# Lab notebook: a three-helix minibinder against dUTP diphosphatase

The target was dUTP diphosphatase from Pseudomonadota, an enzyme that breaks down dUTP and so helps keep uracil out of DNA. The binder was a 94-residue minibinder built from three helices.

Target sequence: MELKAKKFTPDAILPEYKTTGSAGADLCANETVVVKPGQATLIKLGIGFDIPKNHMMLLALRSSTPRKKGLFIPNGMGIIDSDYKGEFMLLVAPLGNEEVVVEKGERIAQTILVPCKHIVNADVEITKIVEVAELEESERGEGGFGSTGK

Starting binder sequence: GSVAEAQEALLKGSIRFVSKMYNKFKKTEKEMEGLSKKEKKKKIDAFEAEAKKNFKAFKKEHGKAIKIAPAYAARIQSVIVEKVDMFLEALAES

Co-folded model of the target and the binder:
């Protein structure tokens, strides 16, 4: 199956899988942007996809980016639904108190096509998501930052 | 609307939280230079204790926003935990 991609500017860099075993494709910043401390900044990636039905795309920083560039995604990994036809954008903030410059063409993100279904099994059918004020407490919640001890 | 305001508050709160913990991480990293393994562990434990204290304060400060946008709040809290865990791993490797 081919993954159809759209360039949002003529000079956008079309992503490619580097190897047959690659989990994702690298995406490049499509503009030079200054990421200022204390706020979130959107970085345009110049690419959109026709995401296949029953799939989603994850959008994340490349694994080395947090330590090398000092950036993070403050609202978590991007989860892009199959009905989204817009430009992929990466929301970032600096880890520290200094500005971070992301240059046009810099490989900053990766995207991964993931199969998804919201029907879990024959005894459970998820047809609606409901909002709750509090999540159920878990081992992770009690331990916070140490409970993930493997 | 009210949901959008709650989400914005949570987003800004996560940025402030992570920045504060990053600054503490850098300070702890410096303080550990030249220390024994036992002394380094004490510094790492203190960092983790501070992170737990700050996370409790974050949940208290943003209680209303968490109730208004619980799914978004869960994503924000997951980011906070992930970044603190990244700092703890880096300290353990020091």
């Amino acid at each position: 199956m081919e993954l159809k991609a759209k360039k949002f500017t003529p000079d956008a860099i079309l992503p490619e899988y580097k190897t047959t075993g690659s989990a994702g494709a690298d995406l490049c910043a499509n503009e030079t942007v200054v990421v200022k401390p204390g706020q979130a900044t959107l970085i345009k990636l110049g690419i959109g996809f026709d995401i296949p039905k029953n799939h989603m795309m994850l959008l994340a920083l490349r694994s080395s980016t947090p330590r090398k560039k000092g950036l993070f995604i403050p609202n978590g990994m991007g989860i892009i639904d199959s009905d989204y036809k817009g430009e992929f954008m990466l929301l970032v903030a600096p880890l520290g108190n200094e500005e971070v410059v992301v240059e046009k063409g810099e490989r900053i993100a990766q995207t991964i096509l993931v199969p998804c279904k919201h029907i879990v099994n024959a005894d459970v059918e998820i047809t609606k998501i409901v909002e709750v004020a509090e999540l159920e407490e878990s081992e992770r919640g009690e331990g916070g930052f140490g409970s993930t001890g493997k | 609307g009210s949901v959008a305001e709650a989400q914005e508050a949570l987003l800004k709160g996560s940025i402030r939280f992570v920045s504060k913990m990053y600054n503490k991480f850098k300070k702890t990293e410096k303080e550990m230079e030249g220390l024994s393994k036992k002394e380094k562990k004490k510094k790492i434990d203190a960092f983790e204790a501070e992170a737990k204290k700050n996370f409790k304060a974050f949940k208290k400060e943003h209680g209303k926003a968490i109730k208004i946008a619980p799914a978004y709040a869960a994503r924000i809290q997951s980011v906070i935990v992930e970044k603190v865990d990244m700092f703890l791993e880096a300290l353990a490797e020091s």

All structures and outcomes below were computed, not measured: the effect of each mutation was judged from how a structure prediction model rated the interface. Whether any of these designs binds in reality is unknown.

In the starting model, helices 1 and 3 of the binder lay against the target, while helix 2 made no steady contact. The target surface was mostly loop, including a stretch around F72 to M77, a second around P37 to A40, and a third around L95 to N97, with L91 on a neighbouring strand.

From helix 1, binder residues L11 and I15 packed against P74 and its surroundings, V18 against F72, and Y22 against L95 and G96. S14 hydrogen-bonded to the backbone of P74, and S19 to N97. From helix 3, Y72 and I76 packed on N75, V79 on F72 and P74, and K83 on F72, while R75 hydrogen-bonded to the backbone of N75 and M77. This was the first parent; each mutant below was compared with the best design so far.

## I15->L

With I15->L applied to the binder, binding was predicted to go down, so the parent kept I15. This helix 1 residue had packed on G38, Q39, A40, P74 and A93 of the target. The leucine still packed on most of that surface, but exchanged A40 for F72.

Nearby, L11 no longer packed on N75, and S14 lost its hydrogen bond to the backbone of P74. M86, on helix 3, gained packing on L95, which evidently did not compensate. Both side chains are greasy and equal in size, so the likely issue was shape: the branching of isoleucine seemed to suit this spot better.

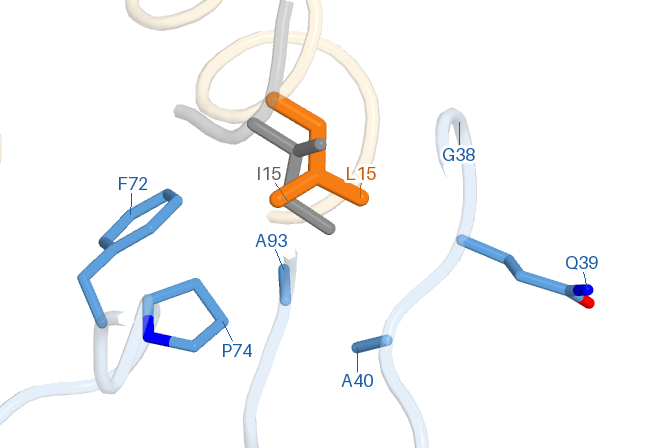
Close-up of I15->L, with the old side chain in gray, the new one in orange and target residues G38, Q39, A40, F72, P74 and A93 in blue. These views use one predicted model apiece and draw its polar contacts as dashes; only those that persist from model to model count as bonds in the text.

## L11->Q

Relative to the parent, L11->Q was predicted to make a poorer binder of the target, and L11 was retained. L11 sits near the start of helix 1, where it had packed on P74, N75 and L91. Glutamine made only light contact with A40, P74 and L91, and the neighbouring S14 hydrogen bond to the backbone of P74 disappeared as well.

The probable reason is polarity: glutamine's amide is a weak substitute for a greasy side chain against proline and leucine, and no new hydrogen bond appeared in exchange.

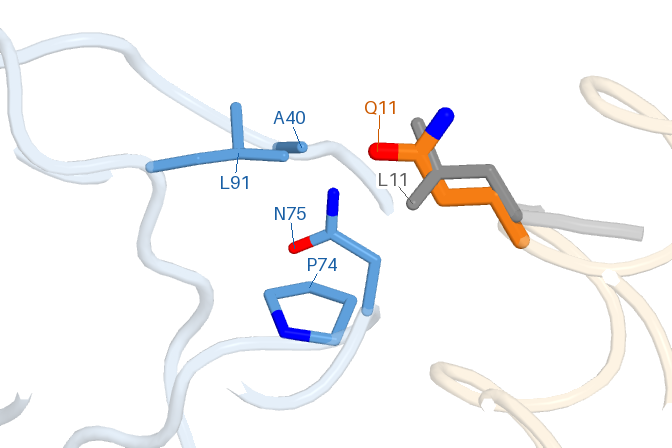
Close-up of L11->Q, with target residues A40, P74, N75 and L91 drawn.

## V79->G

V79->G was predicted to make binding much weaker, and the mutation was dropped. V79 lies in the middle of the helix 3 face, where it had packed on F72 and P74 of the target. For the glycine mutant, the model gave no placement of the binder that could be trusted, so there were no new contacts to read.

Glycine has no side chain beyond a hydrogen, so the mutation removed the greasy group that had met F72 and P74. That loss is the likeliest cause.

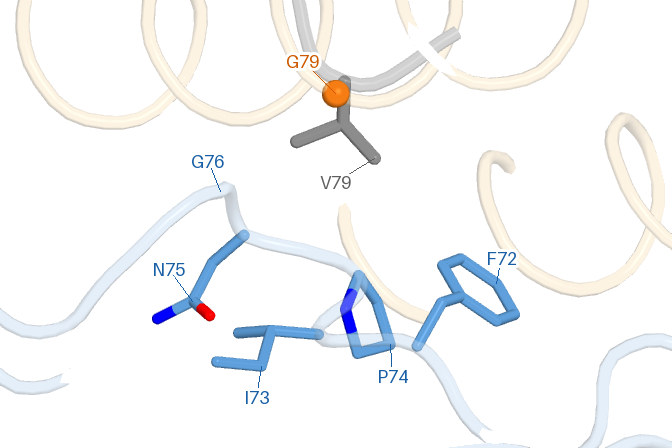
Close-up of V79->G, with target residues F72, I73, P74, N75 and G76 drawn.

## I68->D

Carrying I68->D, the binder was expected to attach to the target with about equal firmness. The parent was left unchanged. I68 is on helix 2 and had no steady contact with the target; neither did the aspartate that replaced it.

Swapping a greasy residue for a charged one is a drastic change in chemistry, yet here it had little predicted effect, presumably because the position lies outside the interface.

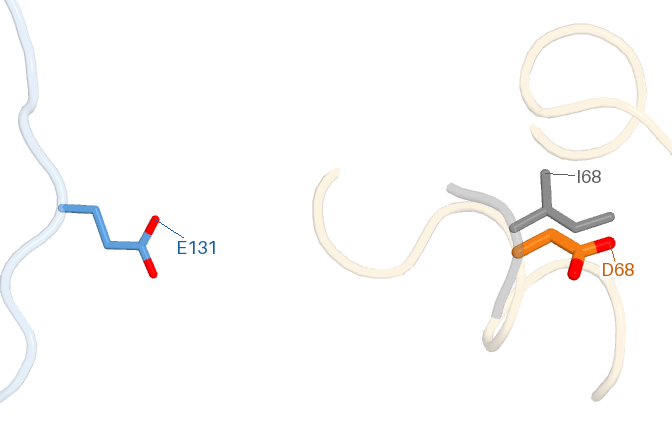
Close-up of I68->D, with target residue E131 drawn.

## S19->R

For the S19->R mutant, binding to the target was predicted to improve, and R19 was carried forward into a new parent. The original serine, on helix 1, had hydrogen-bonded to N97 of the target. Arginine kept a hydrogen bond to N97 and also packed against it.

Two neighbours gained contacts too: N23, further along helix 1, now hydrogen-bonded to N97, and M86 on helix 3 packed on L95. A plausible reading is that the longer side chain covered more of this polar loop without giving up the hydrogen bond.

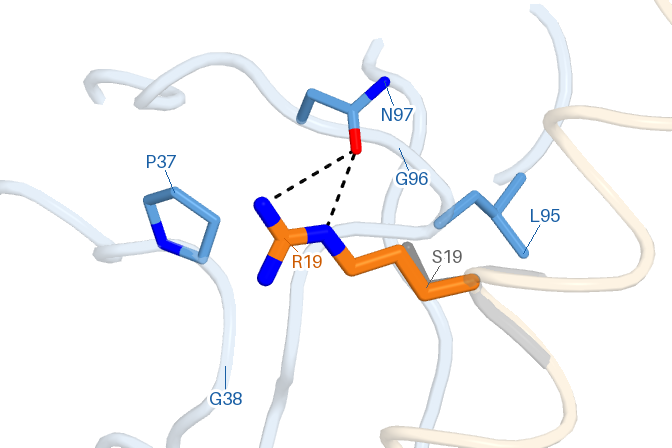
Close-up of S19->R, with target residues P37, G38, L95, G96 and N97 drawn.

## K83->V

With K83->V applied, binding was predicted to go up again. V83 joined R19 in the parent. The lysine, on helix 3, had packed on F72 of the target; the valine packed on both F72 and L95.

M86, on the same helix, added P66 and R67 to its contacts. The S14 hydrogen bond to the backbone of P74 was lost, but the prediction still favored the mutant. The likely explanation is that an uncharged, greasy side chain suits F72 and L95 better than one ending in a positive charge.

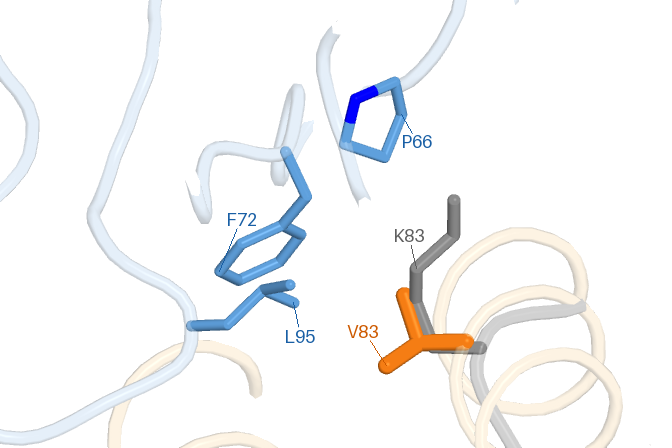
Close-up of K83->V, with target residues P66, F72 and L95 drawn.

## N23->D, R75->E, E89->A and A90->E

Relative to the parent, the mutant with these four mutations was predicted to be a far poorer binder of the target. None was kept. Before the change, N23 had hydrogen-bonded to N97, and R75 to the backbone of N75 and M77. A90 had only grazed R67, and E89 had no steady contact.

With all four in place, the model no longer found a dependable placement. R75->E replaced a positive side chain with a negative one at a working hydrogen-bonding position, which makes it a natural suspect, but the mutations came together and this mutant could not separate their effects.

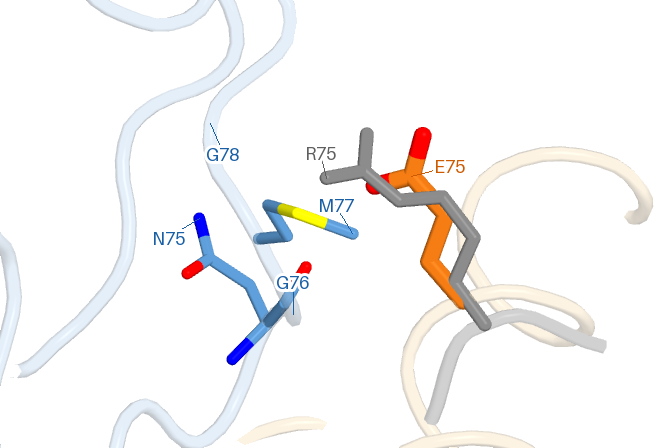
Close-up of R75->E, with target residues N75, G76, M77 and G78 drawn.

## A9->K, R19->S, A74->L and V83->K

This combination was predicted to make binding much weaker, so the parent kept all four of its residues. Two of the mutations restored the starting residues at 19 and 83. S19 still hydrogen-bonded to N97, but K83 packed only on F72, without L95.

Around them, V18 lost L95, N23 lost its hydrogen bond to N97, and M86 lost R67. S14 regained its bond to the backbone of P74. Neither K9 nor L74 touched the target steadily. The result agreed with the earlier gains from S19->R and K83->V, though the shares due to A9->K and A74->L remained unknown.

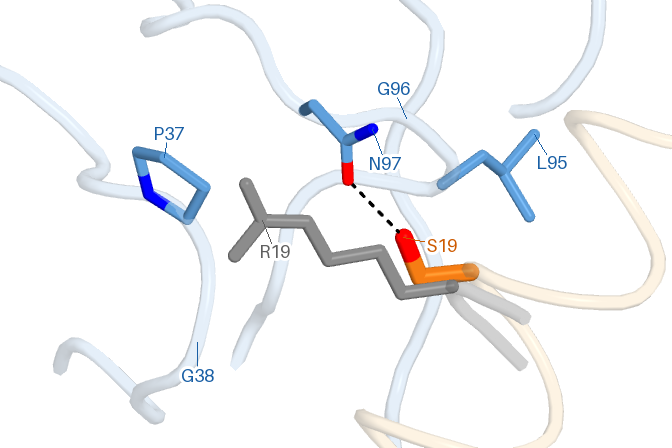
Close-up of R19->S, with target residues P37, G38, L95, G96 and N97 drawn.

## V83->W

Carrying V83->W, the binder was expected to attach to the target much less firmly, and V83 stayed. The tryptophan packed on P66 as well as on F72 and L95, so its own contacts were broader than those of valine.

The rest of the interface paid for it: the binder shifted on the target, R19 lost its hydrogen bond to N97, V18 lost L95, and M86 lost P66. The side chain was probably too bulky for the space that valine had filled.

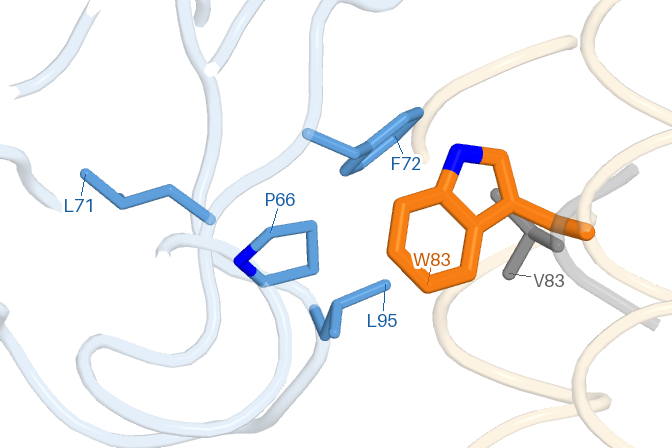
Close-up of V83->W, with target residues P66, L71, F72 and L95 drawn.

## R19->K

For the R19->K mutant, predicted binding deteriorated badly, and the arginine was kept. R19 had hydrogen-bonded to N97. Lysine, also long and positively charged, only brushed L95 and N97, with no hydrogen bond in the model.

Positive charge alone therefore did not appear to be what this position supplied. The lost hydrogen bond is the most visible difference, and arginine's larger polar end group may have been better able to hold it.

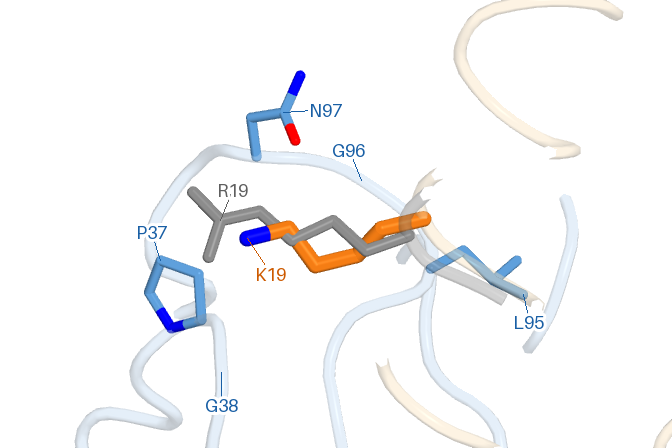
Close-up of R19->K, with target residues P37, G38, L95, G96 and N97 drawn.

## E8->Q

With E8->Q applied to the binder, binding was predicted to stay flat, and the parent was unchanged. E8 is near the start of helix 1 and had no steady contact with the target, and Q8 had none either.

The mutation removed a negative charge, but with no target residue close by, there was little for that change to act on.

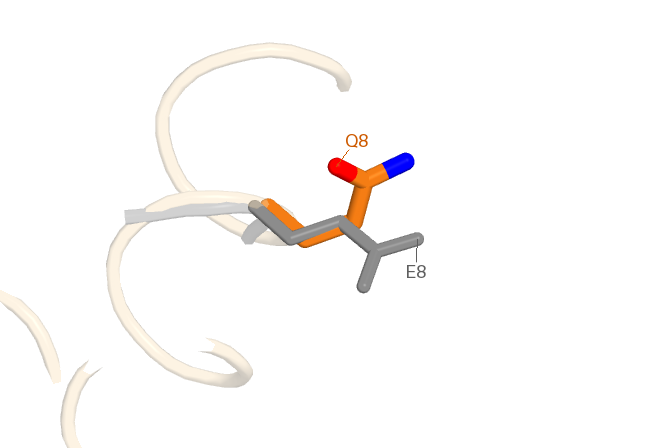
Close-up of E8->Q, where no target residue is close enough to be drawn.

## M86->Y

Relative to the parent, M86->Y was predicted to make a poorer binder of the target, so M86 was retained. This helix 3 methionine had packed on P66, R67 and L95. Tyrosine reached the same three residues, but only lightly.

The ring brought more bulk but less actual packing. Methionine's flexible, unbranched side chain may have fitted itself to this uneven patch more easily than a rigid aromatic ring.

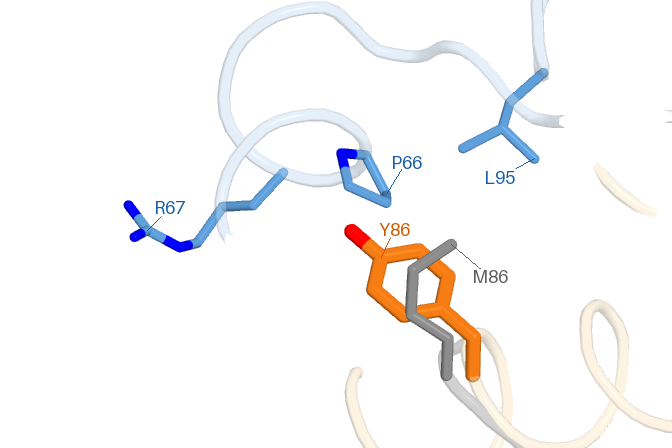
Close-up of M86->Y, with target residues P66, R67 and L95 drawn.

## S14->T, A51->V, S78->N and V81->I

Together, these four mutations were predicted to make binding stronger, and all four were carried into the new parent. The contacts do not explain why. T14, on helix 1, touched F72 and P74 as lightly as S14 had.

V51 on helix 2, and N78 and I81 on helix 3, had no steady contact with the target, like the residues they replaced. An effect within the binder itself is possible, but the model did not show one directly, and no single mutation can be given the credit.

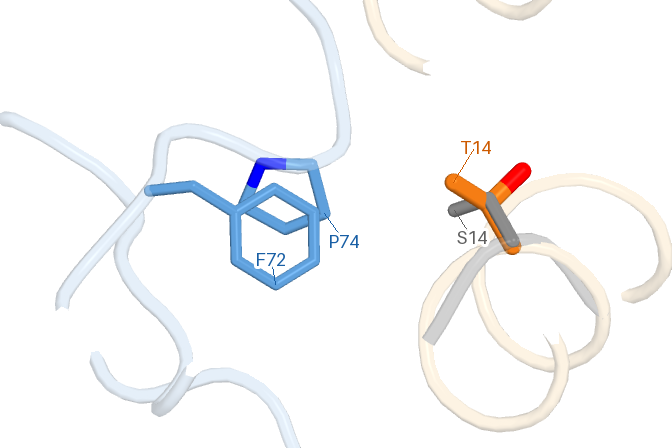
Close-up of S14->T, with target residues F72 and P74 drawn.

## R19->I

Carrying R19->I, the binder was expected to attach to the target less firmly, and R19 was kept once more. The arginine's hydrogen bond to N97 vanished. Isoleucine lightly touched G38, L95, G96 and N97, a wider spread of residues but without firm packing on any.

A greasy side chain cannot hydrogen-bond to N97, which probably accounts for the loss.

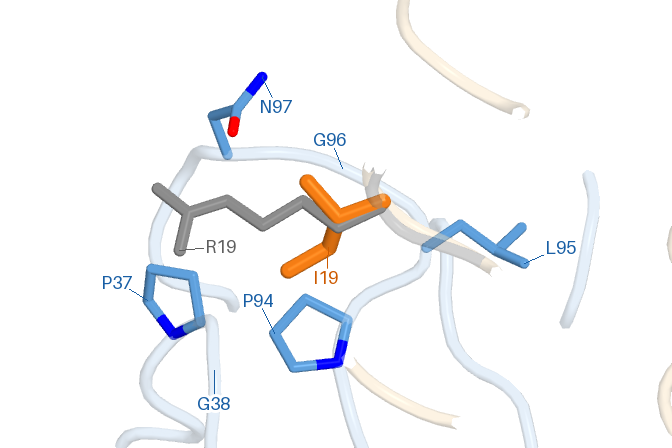
Close-up of R19->I, with target residues P37, G38, P94, L95, G96 and N97 drawn.

## V18->T

For the V18->T mutant, binding to the target was predicted to deteriorate, and the parent kept its valine. V18 faces F72 and L95 from helix 1, and threonine packed on the same two residues.

The contact pattern was therefore no guide to the drop. Valine and threonine are close in size and shape, so the added hydroxyl is the main difference; a polar group was probably less welcome between two greasy target side chains.

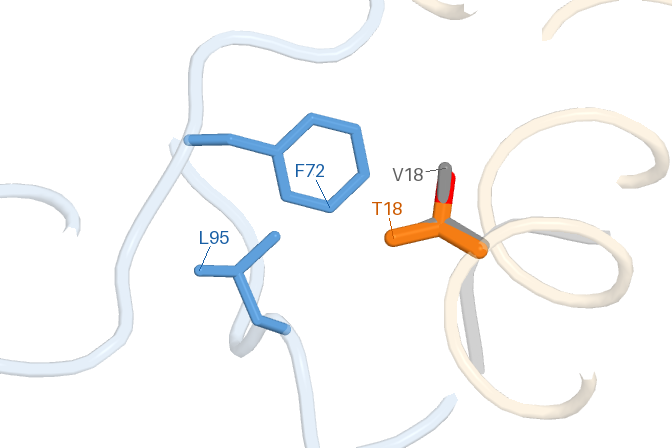
Close-up of V18->T, with target residues F72 and L95 drawn.

## R19->F

With R19->F applied, binding was predicted to go down sharply, and the mutation was discarded. Phenylalanine did find a surface, packing on G96 and N97. However, the R19 hydrogen bond to N97 was gone, and so was the one from N23.

As with isoleucine, a side chain unable to hydrogen-bond seemed a poor match for N97, even when it packed well.

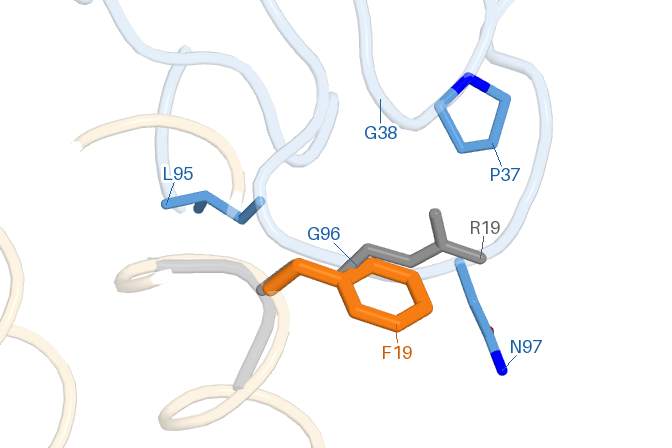
Close-up of R19->F, with target residues P37, G38, L95, G96 and N97 drawn.

## R75->H

Relative to the parent, R75->H was predicted to make a far poorer binder of the target, so R75 stayed. The arginine, on helix 3, had hydrogen-bonded to the backbone of both N75 and M77. Histidine kept the bond to N75, lost the one to M77, and packed on G76 instead.

Its shorter side chain probably could not serve both sites. This mutant tested position 75 alone, and so showed its sensitivity in a way the earlier combination with R75->E could not.

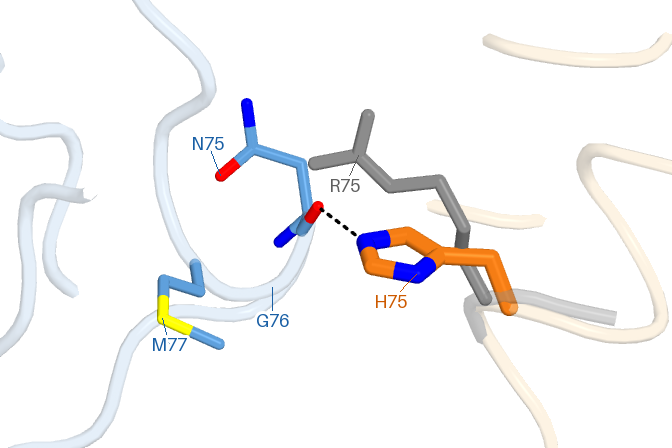
Close-up of R75->H, with target residues N75, G76 and M77 drawn.

## Y22->E

Y22->E was predicted to make binding much weaker, and Y22 was retained. The tyrosine, on helix 1, had packed on L95 and G96. With glutamate there, the model no longer settled on a reliable placement.

The mutation replaced a broad aromatic ring with a smaller, negatively charged side chain, a likely poor partner for the greasy L95.

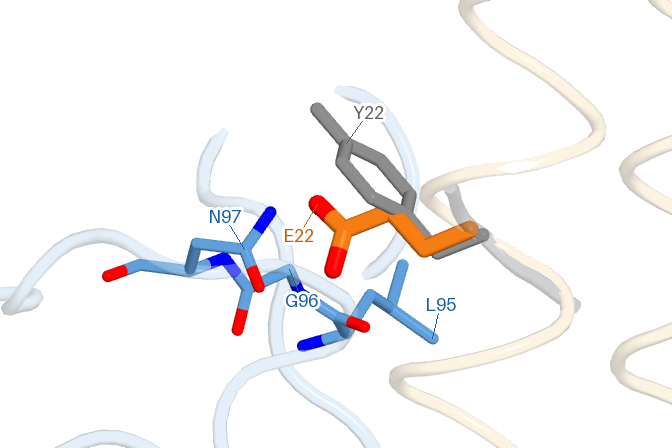
Close-up of Y22->E, with the mutant laid onto the parent's pose and target residues L95, G96 and N97 drawn.

## The resulting design

The best design carried S14->T, S19->R, A51->V, S78->N, V81->I and K83->V. It was predicted to bind far better than the starting binder, with a confidently modelled interface.

Final binder sequence: GSVAEAQEALLKGTIRFVRKMYNKFKKTEKEMEGLSKKEKKKKIDAFEAEVKKNFKAFKKEHGKAIKIAPAYAARIQNVIIEVVDMFLEALAES

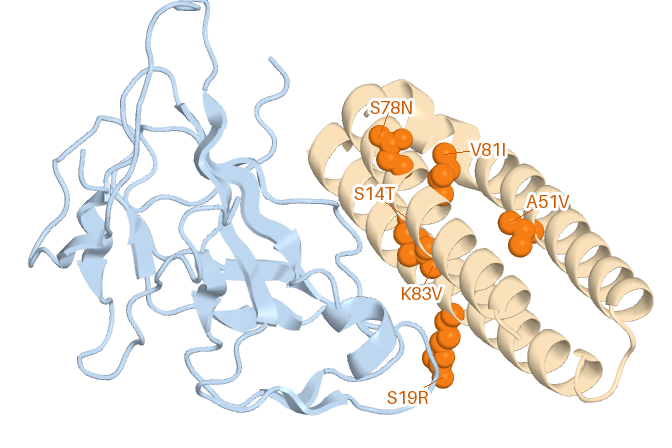
The whole final complex, with the target in pale blue, the binder in pale orange and the side chains that differ from the start shown as orange spheres.

## What this target wants from a binder

The predictions favor a greasy core set against F72, P74 and L95 of the target. On the binder, L11, I15, V18, V79 and V83 supplied it, and each did worse when replaced. Polar swaps were costly at 11 and 18, and so was removing the side chain at 79. Shape mattered as well: leucine was not an equal replacement for isoleucine at 15, and at 83 valine was favored over both charged lysine and bulky tryptophan.

At the edges of that core, M86 packed best as a flexible methionine over P66, R67 and L95. Y22 covered L95 and G96 with an aromatic ring; glutamate failed there, though other aromatics were not tried.

Two arginines handled the polar loops. At position 19, facing N97, arginine was favored over serine, lysine, isoleucine and phenylalanine. A hydrogen bond to N97 helped, but serine made one too, so reach and packing probably contributed. At position 75, arginine bonded to the backbone of N75 and M77, and histidine was a poor stand-in. Glutamate there appeared only within a failed combination, so its own cost is unproven.

Positions away from the target, such as 8 and 68, tolerated changes with little predicted effect. That freedom is not a guarantee of neutrality: the gain from changing 14, 51, 78 and 81 together came with no new contacts, and its source remains open.